Antibody substitutions at an interface with toxin CcdB

The target is toxin CcdB from Burkholderiales: MARFDVYANPGKHATTTPYLLNVQSDLLDDLGSCVVIPLRRLSDFPNVKLSAHLTPVFEINGENYLLETPKLGAVPRRVLKHAVASLTHEHAKITAALDFLFHGY

The starting antibody Fv, numbered sequentially along each chain, is: VH: EVQLVQSGAEVKKPGESLKISCKGSGYSITNHLIGWVRQMPGKGLEWMGIILIALGMTRYSPSFQGQVTISADKSITTAYLQWSSLKASDTAMYYCAREEWTGFGFTPGLWGQGTLVTVSS VL: DIVMTQTPLSSPVTLGQPASISCRSSQSLVDDDGVSLLSWLQQRPGQPPRLLIYEASNRFSGVPDRFSGSGAGTDFTLKISRVEAEDVGVYYCMQLLQLLGTFGGGTKVEIK

Predicted structure:
């Protein structure tokens, strides 16, 4: 699994947040867990107020998803199956969102 | 079995420095959100701040910003809470807590045993 | 900051009788899924806090079913259906809508 790979969300809210984004910077340091951020299907929230810095939007397989940066946390690695997409090309926006979450600018 | 282990109780004088630690028992906490919580004698719980060691990121509660340092040593997977100059009002129990995944959301489901810090003349 | 207010401050109860603890937040704790991000913690005398309830109503692993949480939005209740001696301690609600949450002031449950 690589940093910024996208996985199916195995949790109970998978209908509205179908994906988890891997943001772990060093995947070999912890074999039991992985740092993730949920991705929410934006079409279900057409009038939501977006923060371009904190909660950026990404296209995955033709649909738009909101990065729910404040819901960051560690999941057991075993619940992450195969990567279904990659957001490596969006690394600058993802890292900026993390910086904003922790530092506030 | 997963546990958080904190360093032992400390007795200090005002003006001294102190660094207390939190570590996973037989596992790495590198990828977990680790928070520090203060409990003053006879009082409630207060979040002081959080750290995510894997990303080198910290966030402080506004009332603790500039009052303490939250840090980590990634090579030994240990989180720290540190004072440069202790005050008598820093006398408290200090806990570390780990966020637990609940199937979707996260909540602090794992707590260290606590470190009692006593600061007196 | 989101302010969490607990009532009562102290709840003396007779063994085997129910206890009920209230928690109110200064703003809604509902996330985009309609889930209230409210947890309940127990702190027994001389012990660290222990998670009881998450997402307002879900019992954490290993928590007896005499503990139940209810409520949504801004108003929440923790109930102990039949208080046992081991339930003595202080109970805290905590909001997790923000990355760095806030605790209520605590409610002491004691046997009278």
């Amino acid at each position: 699994m690589a940093r910024f790979d996208v996985y199916a969300n195995p949790g109970k809210h998978a209908t509205t947040t179908p994906y988890l984004l891997n943001v772990q910077s060093d995947l070999l340091d912890d074999l039991g867990s992985c740092v993730v951020i949920p991705l929410r299907r934006l079409s279900d929230f057409p009038n939501v107020k977006l923060s371009a810095h904190l909660t950026p939007v990404f296209e995955i397989n033709g649909e738009n998803y909101l990065l729910e940066t404040p819901k960051l946390g560690a999941v057991p690695r075993r619940v992450l199956k195969h990567a279904v997409a990659s957001l490596t090309h969006e690394h600058a926006k993802i890292t900026a969102a993390l910086d904003f979450l922790f530092h506030g600018y | 079995e997963v546990q958080l282990v904190q360093s032992g109780a400390e007795v200090k004088k005002p003006g001294e420095s102190l660094k207390i630690s939190c570590k996973g028992s037989g596992y790495s906490i590198t990828n977990h959100l680790i928070g520090w919580v203060r409990q003053m004698p006879g009082k409630g719980l207060e979040w002081m701040g959080i750290i995510l060691i894997a990303l080198g990121m910290t966030r402080y509660s506004p009332s603790f910003q500039g009052q303490v340092t939250i840090s980590a040593d990634k090579s030994i997977t240990t989180a720290y809470l540190q004072w440069s100059s202790l005050k008598a009002s820093d006398t408290a129990m200090y806990y570390c807590a780990r966020e637990e995944w609940t199937g979707f959301g996260f909540t602090p489901g794992l707590w260290g045993q606590g470190t009692l810090v006593t600061v007196s003349s | 900051d989101i302010v969490m207010t607990q009532t009562p401050l102290s709840s003396p109860v007779t063994l085997g009788q129910p206890a009920s603890i209230s928690c109110r937040s200064s703003q809604s704790l509902v996330d985009d899924d309609g889930v209230s991000l409210l947890s309940w913690l127990q702190q027994r005398p001389g012990q660290p806090p222990r998670l009881l309830i998450y997402e307002a109503s879900n019992r954490f692993s290993g928590v007896p079913d005499r503990f139940s949480g209810s409520g949504a939005g801004t108003d929440f209740t923790l109930k102990i259906s039949r208080v046992e001696a081991e339930d003595v301690g202080v109970y805290y609600c905590m909001q997790l809508l923000q990355l760095l949450g806030t605790f209520g002031g605590g409610t002491k449950v004691e046997i009278k």

All structures here are computer models of antibody and target together, and the binding outcomes are predicted from them, not measured.

Trial 1. What does heavy-chain R59F, in CDR-H2, do to the starting design, which serves as the reference?

Result: Predicted affinity falls, and the reference stays. Heavy-chain Arg59 hydrogen-bonds to the backbone of target Leu101 and lies against target Phe102. Phenylalanine cannot donate that bond, which may explain the drop, although the variant's placement is too uncertain to show its contacts.

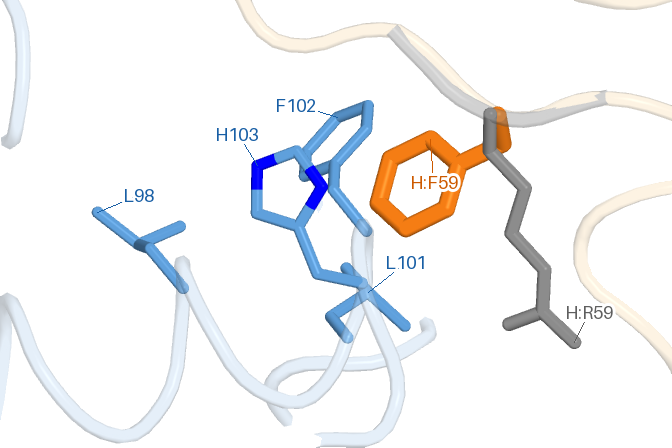
Heavy-chain R59F is overlaid on the earlier pose near target Leu101 and Phe102, with the old side chain gray, the new one orange and target residues blue. Throughout, dashed lines are the polar contacts of just the one model drawn; the description keeps to bonds found in a majority of the models.

Trial 2. How does the design fare with heavy-chain L33K and light-chain D33E?

Result: It ranks about the same, and neither substitution is kept. Heavy-chain Leu33 touches target Leu72 and Phe102; lysine loses Phe102 but stays against Leu72 and bonds to its backbone. Light-chain Glu33 preserves the aspartate's salt bridges to target Arg40 and Lys71 and moves a hydrogen bond from target Thr16 to Thr17, but approaches the like charge of target Glu68. Gains and losses plausibly cancel.

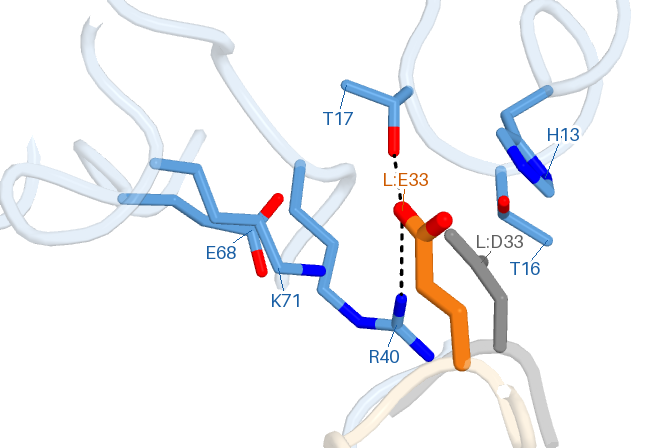
Light-chain D33E is shown with target Thr16, Thr17, Arg40, Glu68 and Lys71.

Trial 3. What follows from pairing heavy-chain N31S with light-chain Q98L?

Result: The modelled interaction gets stronger, and this variant becomes the reference. In CDR-H1, heavy-chain Ser31 retains the asparagine's hydrogen bonds to target Gln24 and the Ser33 backbone, while giving up target Asp30 and Val35. In CDR-L3, light-chain Gln98 has no lasting contact, whereas leucine rests on the nonpolar ring of target Pro70. Either substitution, or both, could supply the gain.

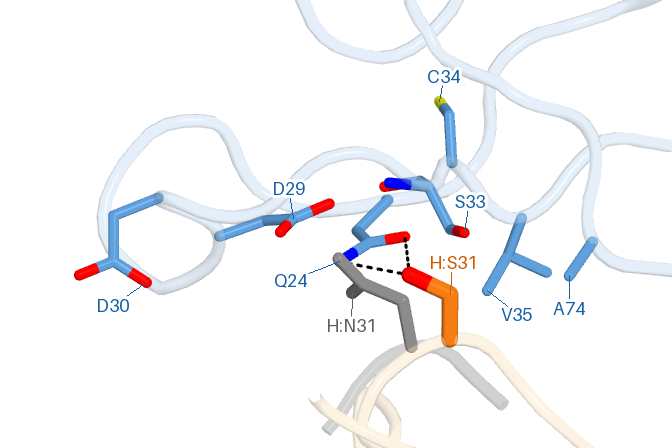
Heavy-chain N31S is shown with target Gln24, Asp30, Ser33 and Val35.

Trial 4. Where does heavy-chain T30I/A54D rank against the reference?

Result: It ranks higher, and both substitutions carry forward. Heavy-chain Ile30 settles against target Leu31, which threonine only grazes. Heavy-chain Ala54 merely brushes target Gln24 and Val35, whereas aspartate hydrogen-bonds to target Gln24 and Ser25 and to the backbone at Ser25 and Asp26. A carboxylate seems well suited to this loop's donors, though the trial cannot divide the credit.

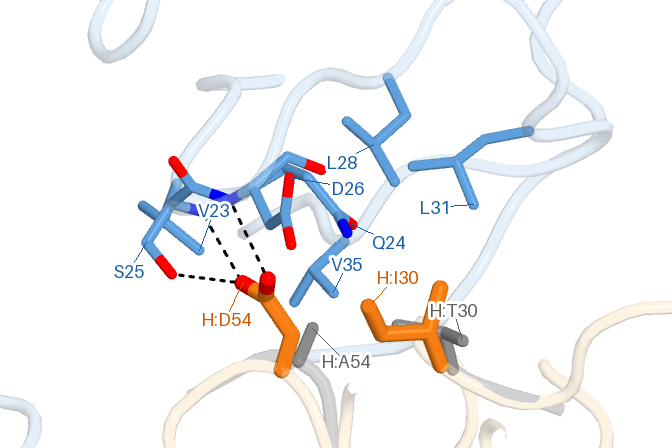
Heavy-chain T30I/A54D appears beside target Gln24, Ser25, Asp26 and Leu31.

Trial 5. What happens with heavy-chain S31L/H32D in CDR-H1?

Result: Predicted affinity is far lower, so the reference stands. Heavy-chain Ser31 bonds to target Gln24 and Ser33, and heavy-chain His32 lies against target Ala74. The variant cannot be placed reliably. Leucine has no hydroxyl for those bonds and aspartate would bring charge to a nonpolar contact, so either may be responsible.

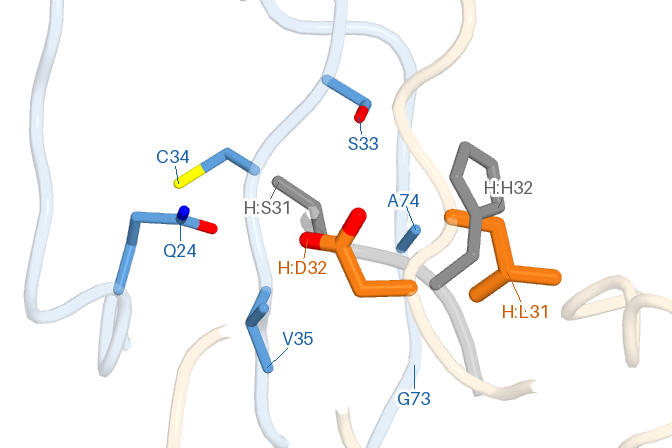
Heavy-chain S31L/H32D is overlaid on the earlier pose near target Gln24, Ser33 and Ala74.

Trial 6. How does heavy-chain S31Q/F104K compare?

Result: This variant is expected to be a much weaker binder and is set aside. Its position on the target is uncertain. Glutamine is polar but may be too long for the niche of heavy-chain Ser31. In CDR-H3, heavy-chain Phe104 leans on target His13, and lysine would replace that ring with a positive charge near target Lys12.

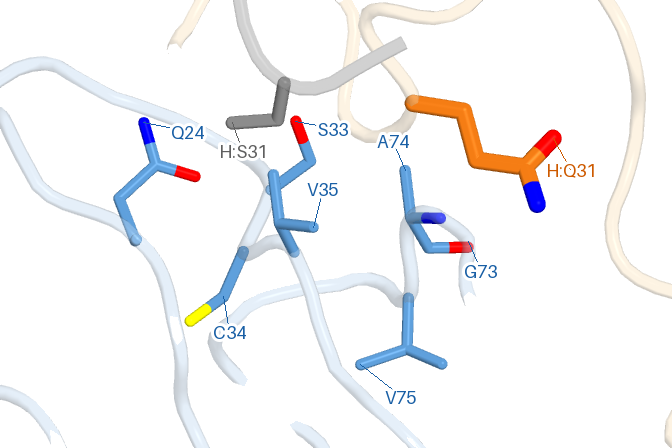
Heavy-chain S31Q is overlaid on the earlier pose among target Gln24, Ser33, Cys34 and Val35.

Trial 7. What is the effect of heavy-chain D54G alone?

Result: The modelled interaction gets weaker, and heavy-chain Asp54 stays. Glycine gives up the hydrogen bonds to target Gln24, Ser25 and Asp26 and only skims target Leu28. A new contact between heavy-chain Ile30 and that leucine does not compensate. This single substitution suggests that the aspartate's bonds matter, although glycine's flexibility may also contribute.

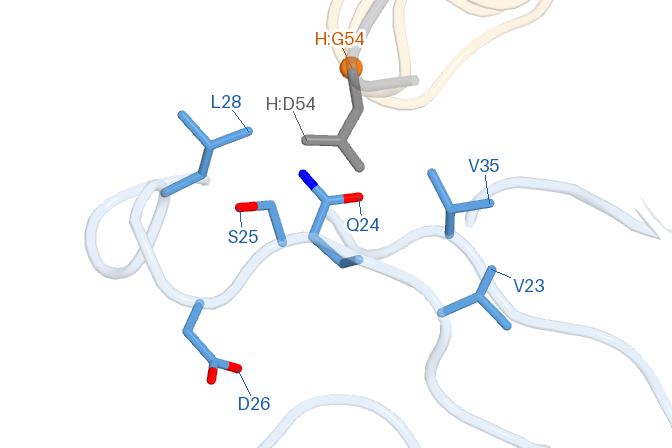
Heavy-chain D54G is shown with target Gln24, Ser25, Asp26 and Leu28.

Trial 8. What if heavy-chain S31N/D54A restores the starting residues at these positions?

Result: Predicted affinity is lower, leaving the reference in place. Heavy-chain Asn31 bonds to target Gln24 and Ser33 much as serine does. Heavy-chain Ala54, however, replaces the aspartate's network with glancing contacts at target Ser25, Leu28 and Val35. Read alongside trial 7, this makes the missing aspartate the likelier cause.

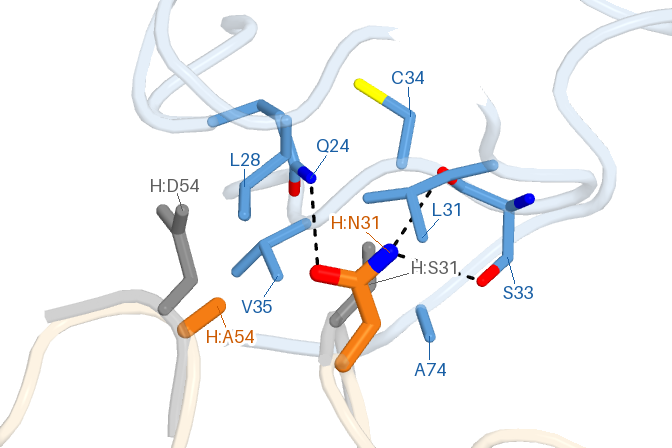
Heavy-chain S31N/D54A appears with target Gln24, Leu28, Ser33 and Val35.

Trial 9. How does the design respond to heavy-chain L52V/L55W in CDR-H2?

Result: It ranks far lower and is dropped. In the reference, heavy-chain Leu52 contacts target Val35 and Phe102, while heavy-chain Leu55 meets target Leu98. No dependable arrangement emerges for the variant. Both replacements are hydrophobic, so shape is the suspect: valine may fall short, or tryptophan may crowd the surface.

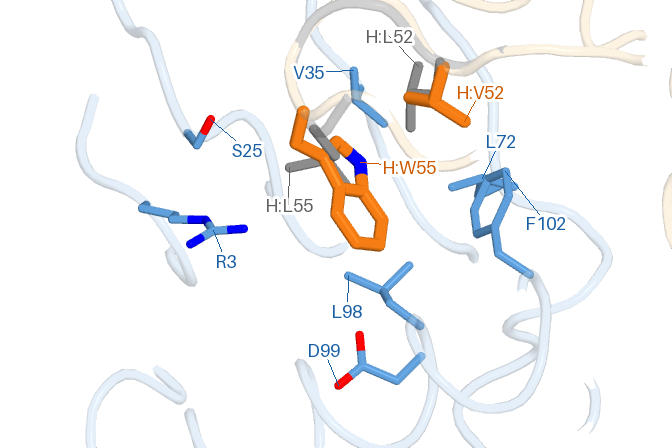
Heavy-chain L52V/L55W is overlaid on the earlier pose near target Val35, Leu98 and Phe102.

Trial 10. What comes of heavy-chain L52I with light-chain L98S?

Result: Predicted affinity falls steeply, and neither is kept. The variant's contacts cannot be read with confidence. Isoleucine, like valine, branches close to the backbone and may fit target Val35 and Phe102 poorly, while serine offers target Pro70 little nonpolar surface. Neither trial at heavy-chain Leu52 changes it alone, so its importance remains an inference.

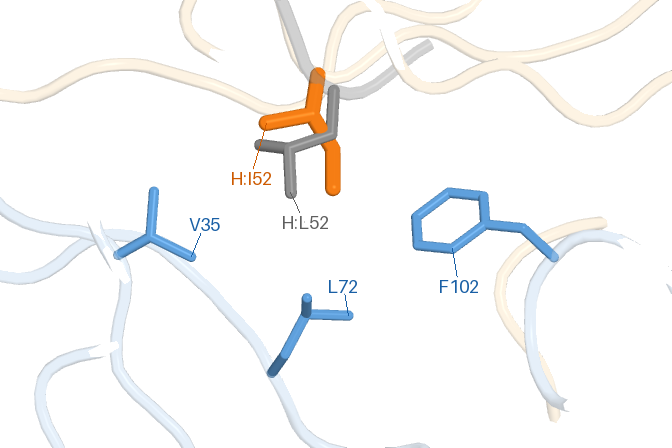
Heavy-chain L52I is overlaid on the earlier pose beside target Val35, Leu72 and Phe102.

Trial 11. What does heavy-chain F106N do in CDR-H3?

Result: Predicted affinity rises sharply, making this the reference. Heavy-chain Phe106 lies across target Lys71, Leu72 and Gly73, whereas asparagine hydrogen-bonds to the Leu72 backbone. Nearby, heavy-chain Trp101 gains contact with target Val36 and Gly73 and exchanges its packing against target Lys71 for a bond to that residue's backbone. This stretch of exposed backbone apparently suits a small polar partner, and removing the ring may also let the tryptophan seat better.

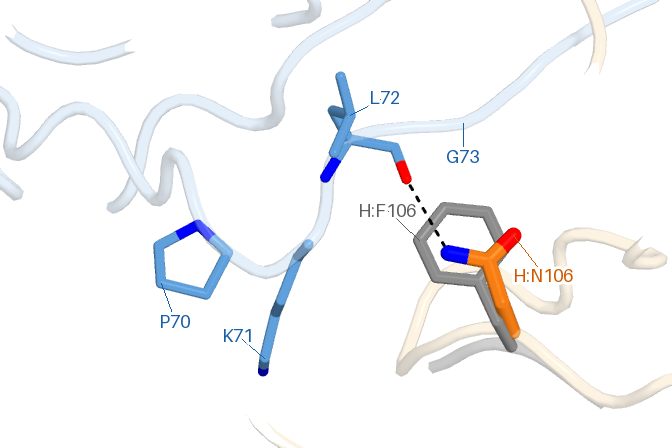
Heavy-chain F106N is shown with target Pro70, Lys71, Leu72 and Gly73.

Trial 12. How does heavy-chain L33G/N106R fare?

Result: The modelled interaction gets much weaker, and the reference holds. Glycine removes the side chain with which heavy-chain Leu33 touches target Phe102. Arginine may be too long to reproduce the bond from heavy-chain Asn106 to the target Leu72 backbone. Both explanations are tentative because the variant has no trustworthy placement.

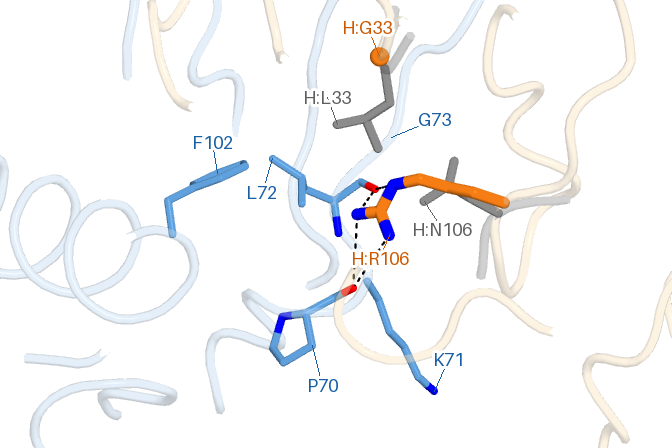
Heavy-chain L33G/N106R appears with target Lys71, Leu72, Gly73 and Phe102.

Trial 13. What happens when heavy-chain W101Y joins light-chain E55D?

Result: Predicted affinity is essentially unchanged, and the reference is retained. Tyrosine keeps the tryptophan's contacts with target Gly73 and Val75 and adds Leu72, but loses Leu20, Val36, Pro38 and the Lys71 backbone bond. Elsewhere, the backbone of heavy-chain Phe104 gains a bond to target Lys71, while heavy-chain Ser31 loses a bond to target Ser33 and heavy-chain Leu55 leaves target Leu98. Neither acid at light-chain position 55 holds a steady contact, so another aromatic residue appears tolerable at heavy-chain position 101.

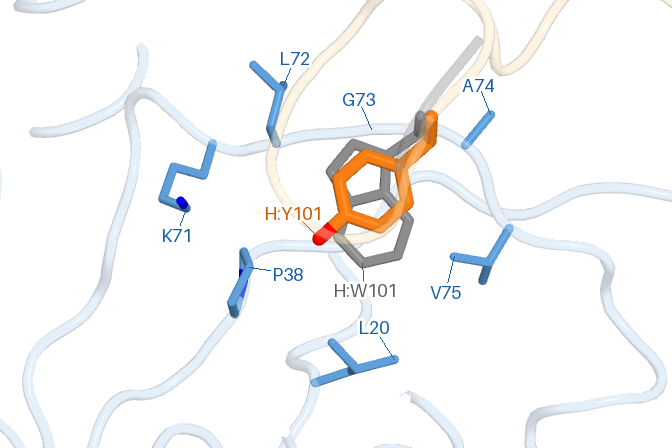
Heavy-chain W101Y is shown among target Leu20, Pro38, Leu72, Gly73 and Val75.

Trial 14. Where does heavy-chain W101M/F104Q rank?

Result: It ranks far below the reference and is discarded. Heavy-chain Met101 leaves the tryptophan's hydrophobic patch and only grazes target Gly32 and Ser33. Heavy-chain Gln104 finds nothing lasting to replace the phenylalanine's contacts with target Lys12 and His13. The antibody shifts, also losing bonds from heavy-chain Ser31 and Gly103. The rings probably help anchor CDR-H3, though their separate shares are unknown.

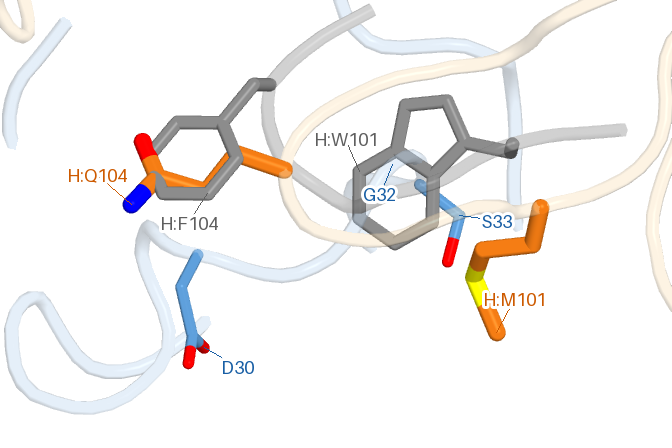
Heavy-chain W101M/F104Q is shown near target Asp30, Gly32 and Ser33, with the earlier binder overlaid on the new pose.

Trial 15. What is the effect of heavy-chain S28F with light-chain L98M?

Result: The variant ranks about level with the reference, which stays. Heavy-chain Ser28 has no persistent partner, whereas phenylalanine reaches target Asp30, Leu31 and Gly32. Light-chain Met98 keeps target Pro70 and adds Leu54 and Leu101. Heavy-chain Gly103 loses its backbone bond to target His13, but the contacts do not clearly explain why the added packing brings no gain.

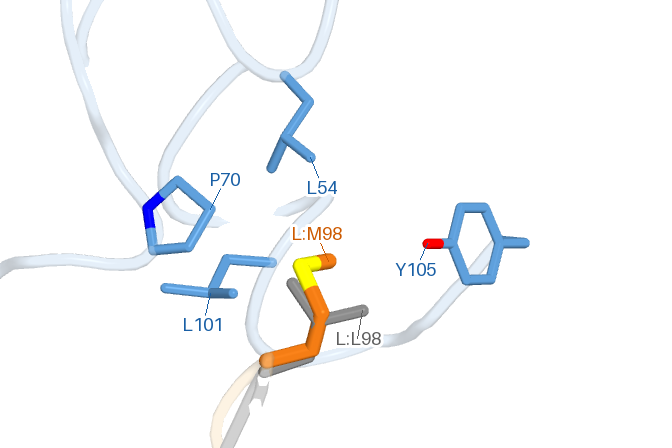
Light-chain L98M is shown with target Leu54, Pro70, Leu101 and Tyr105.

The best design overall comes from trial 11 and is expected to be a far stronger binder than the start. It carries heavy-chain T30I/N31S/A54D/F106N and light-chain Q98L: VH: EVQLVQSGAEVKKPGESLKISCKGSGYSIISHLIGWVRQMPGKGLEWMGIILIDLGMTRYSPSFQGQVTISADKSITTAYLQWSSLKASDTAMYYCAREEWTGFGNTPGLWGQGTLVTVSS VL: DIVMTQTPLSSPVTLGQPASISCRSSQSLVDDDGVSLLSWLQQRPGQPPRLLIYEASNRFSGVPDRFSGSGAGTDFTLKISRVEAEDVGVYYCMQLLLLLGTFGGGTKVEIK

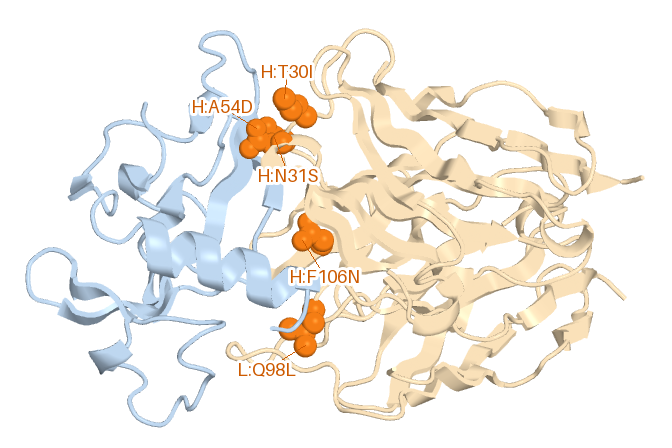
The whole final complex shows the target in pale blue, the binder in pale orange and side chains that differ from the start as orange spheres.

For this target, the predictions favor short hydrogen-bonding side chains facing exposed backbone. The clearest cases are heavy-chain Asn106 at target Leu72 and heavy-chain Asp54 at the target loop from Gln24 to Asp26, with less direct support for heavy-chain Ser31 at target Ser33. They also favor aromatic residues in CDR-H3: tryptophan or tyrosine at heavy-chain position 101 near target Val75, and heavy-chain Phe104 beside target His13.

Around target Phe102, the preferred design keeps heavy-chain Leu33, Leu52, Leu55 and Arg59. It places a hydrophobic residue at light-chain position 98 against target Pro70, and an acid at light-chain position 33 facing target Arg40 and Lys71. The predictions disfavor phenylalanine at heavy-chain position 59 or 106 and removal of the carboxylate at 54. On evidence from paired substitutions only, they also argue against leucine or glutamine at heavy-chain position 31, reshaping the CDR-H2 leucines, and stripping the rings from heavy-chain positions 101 and 104.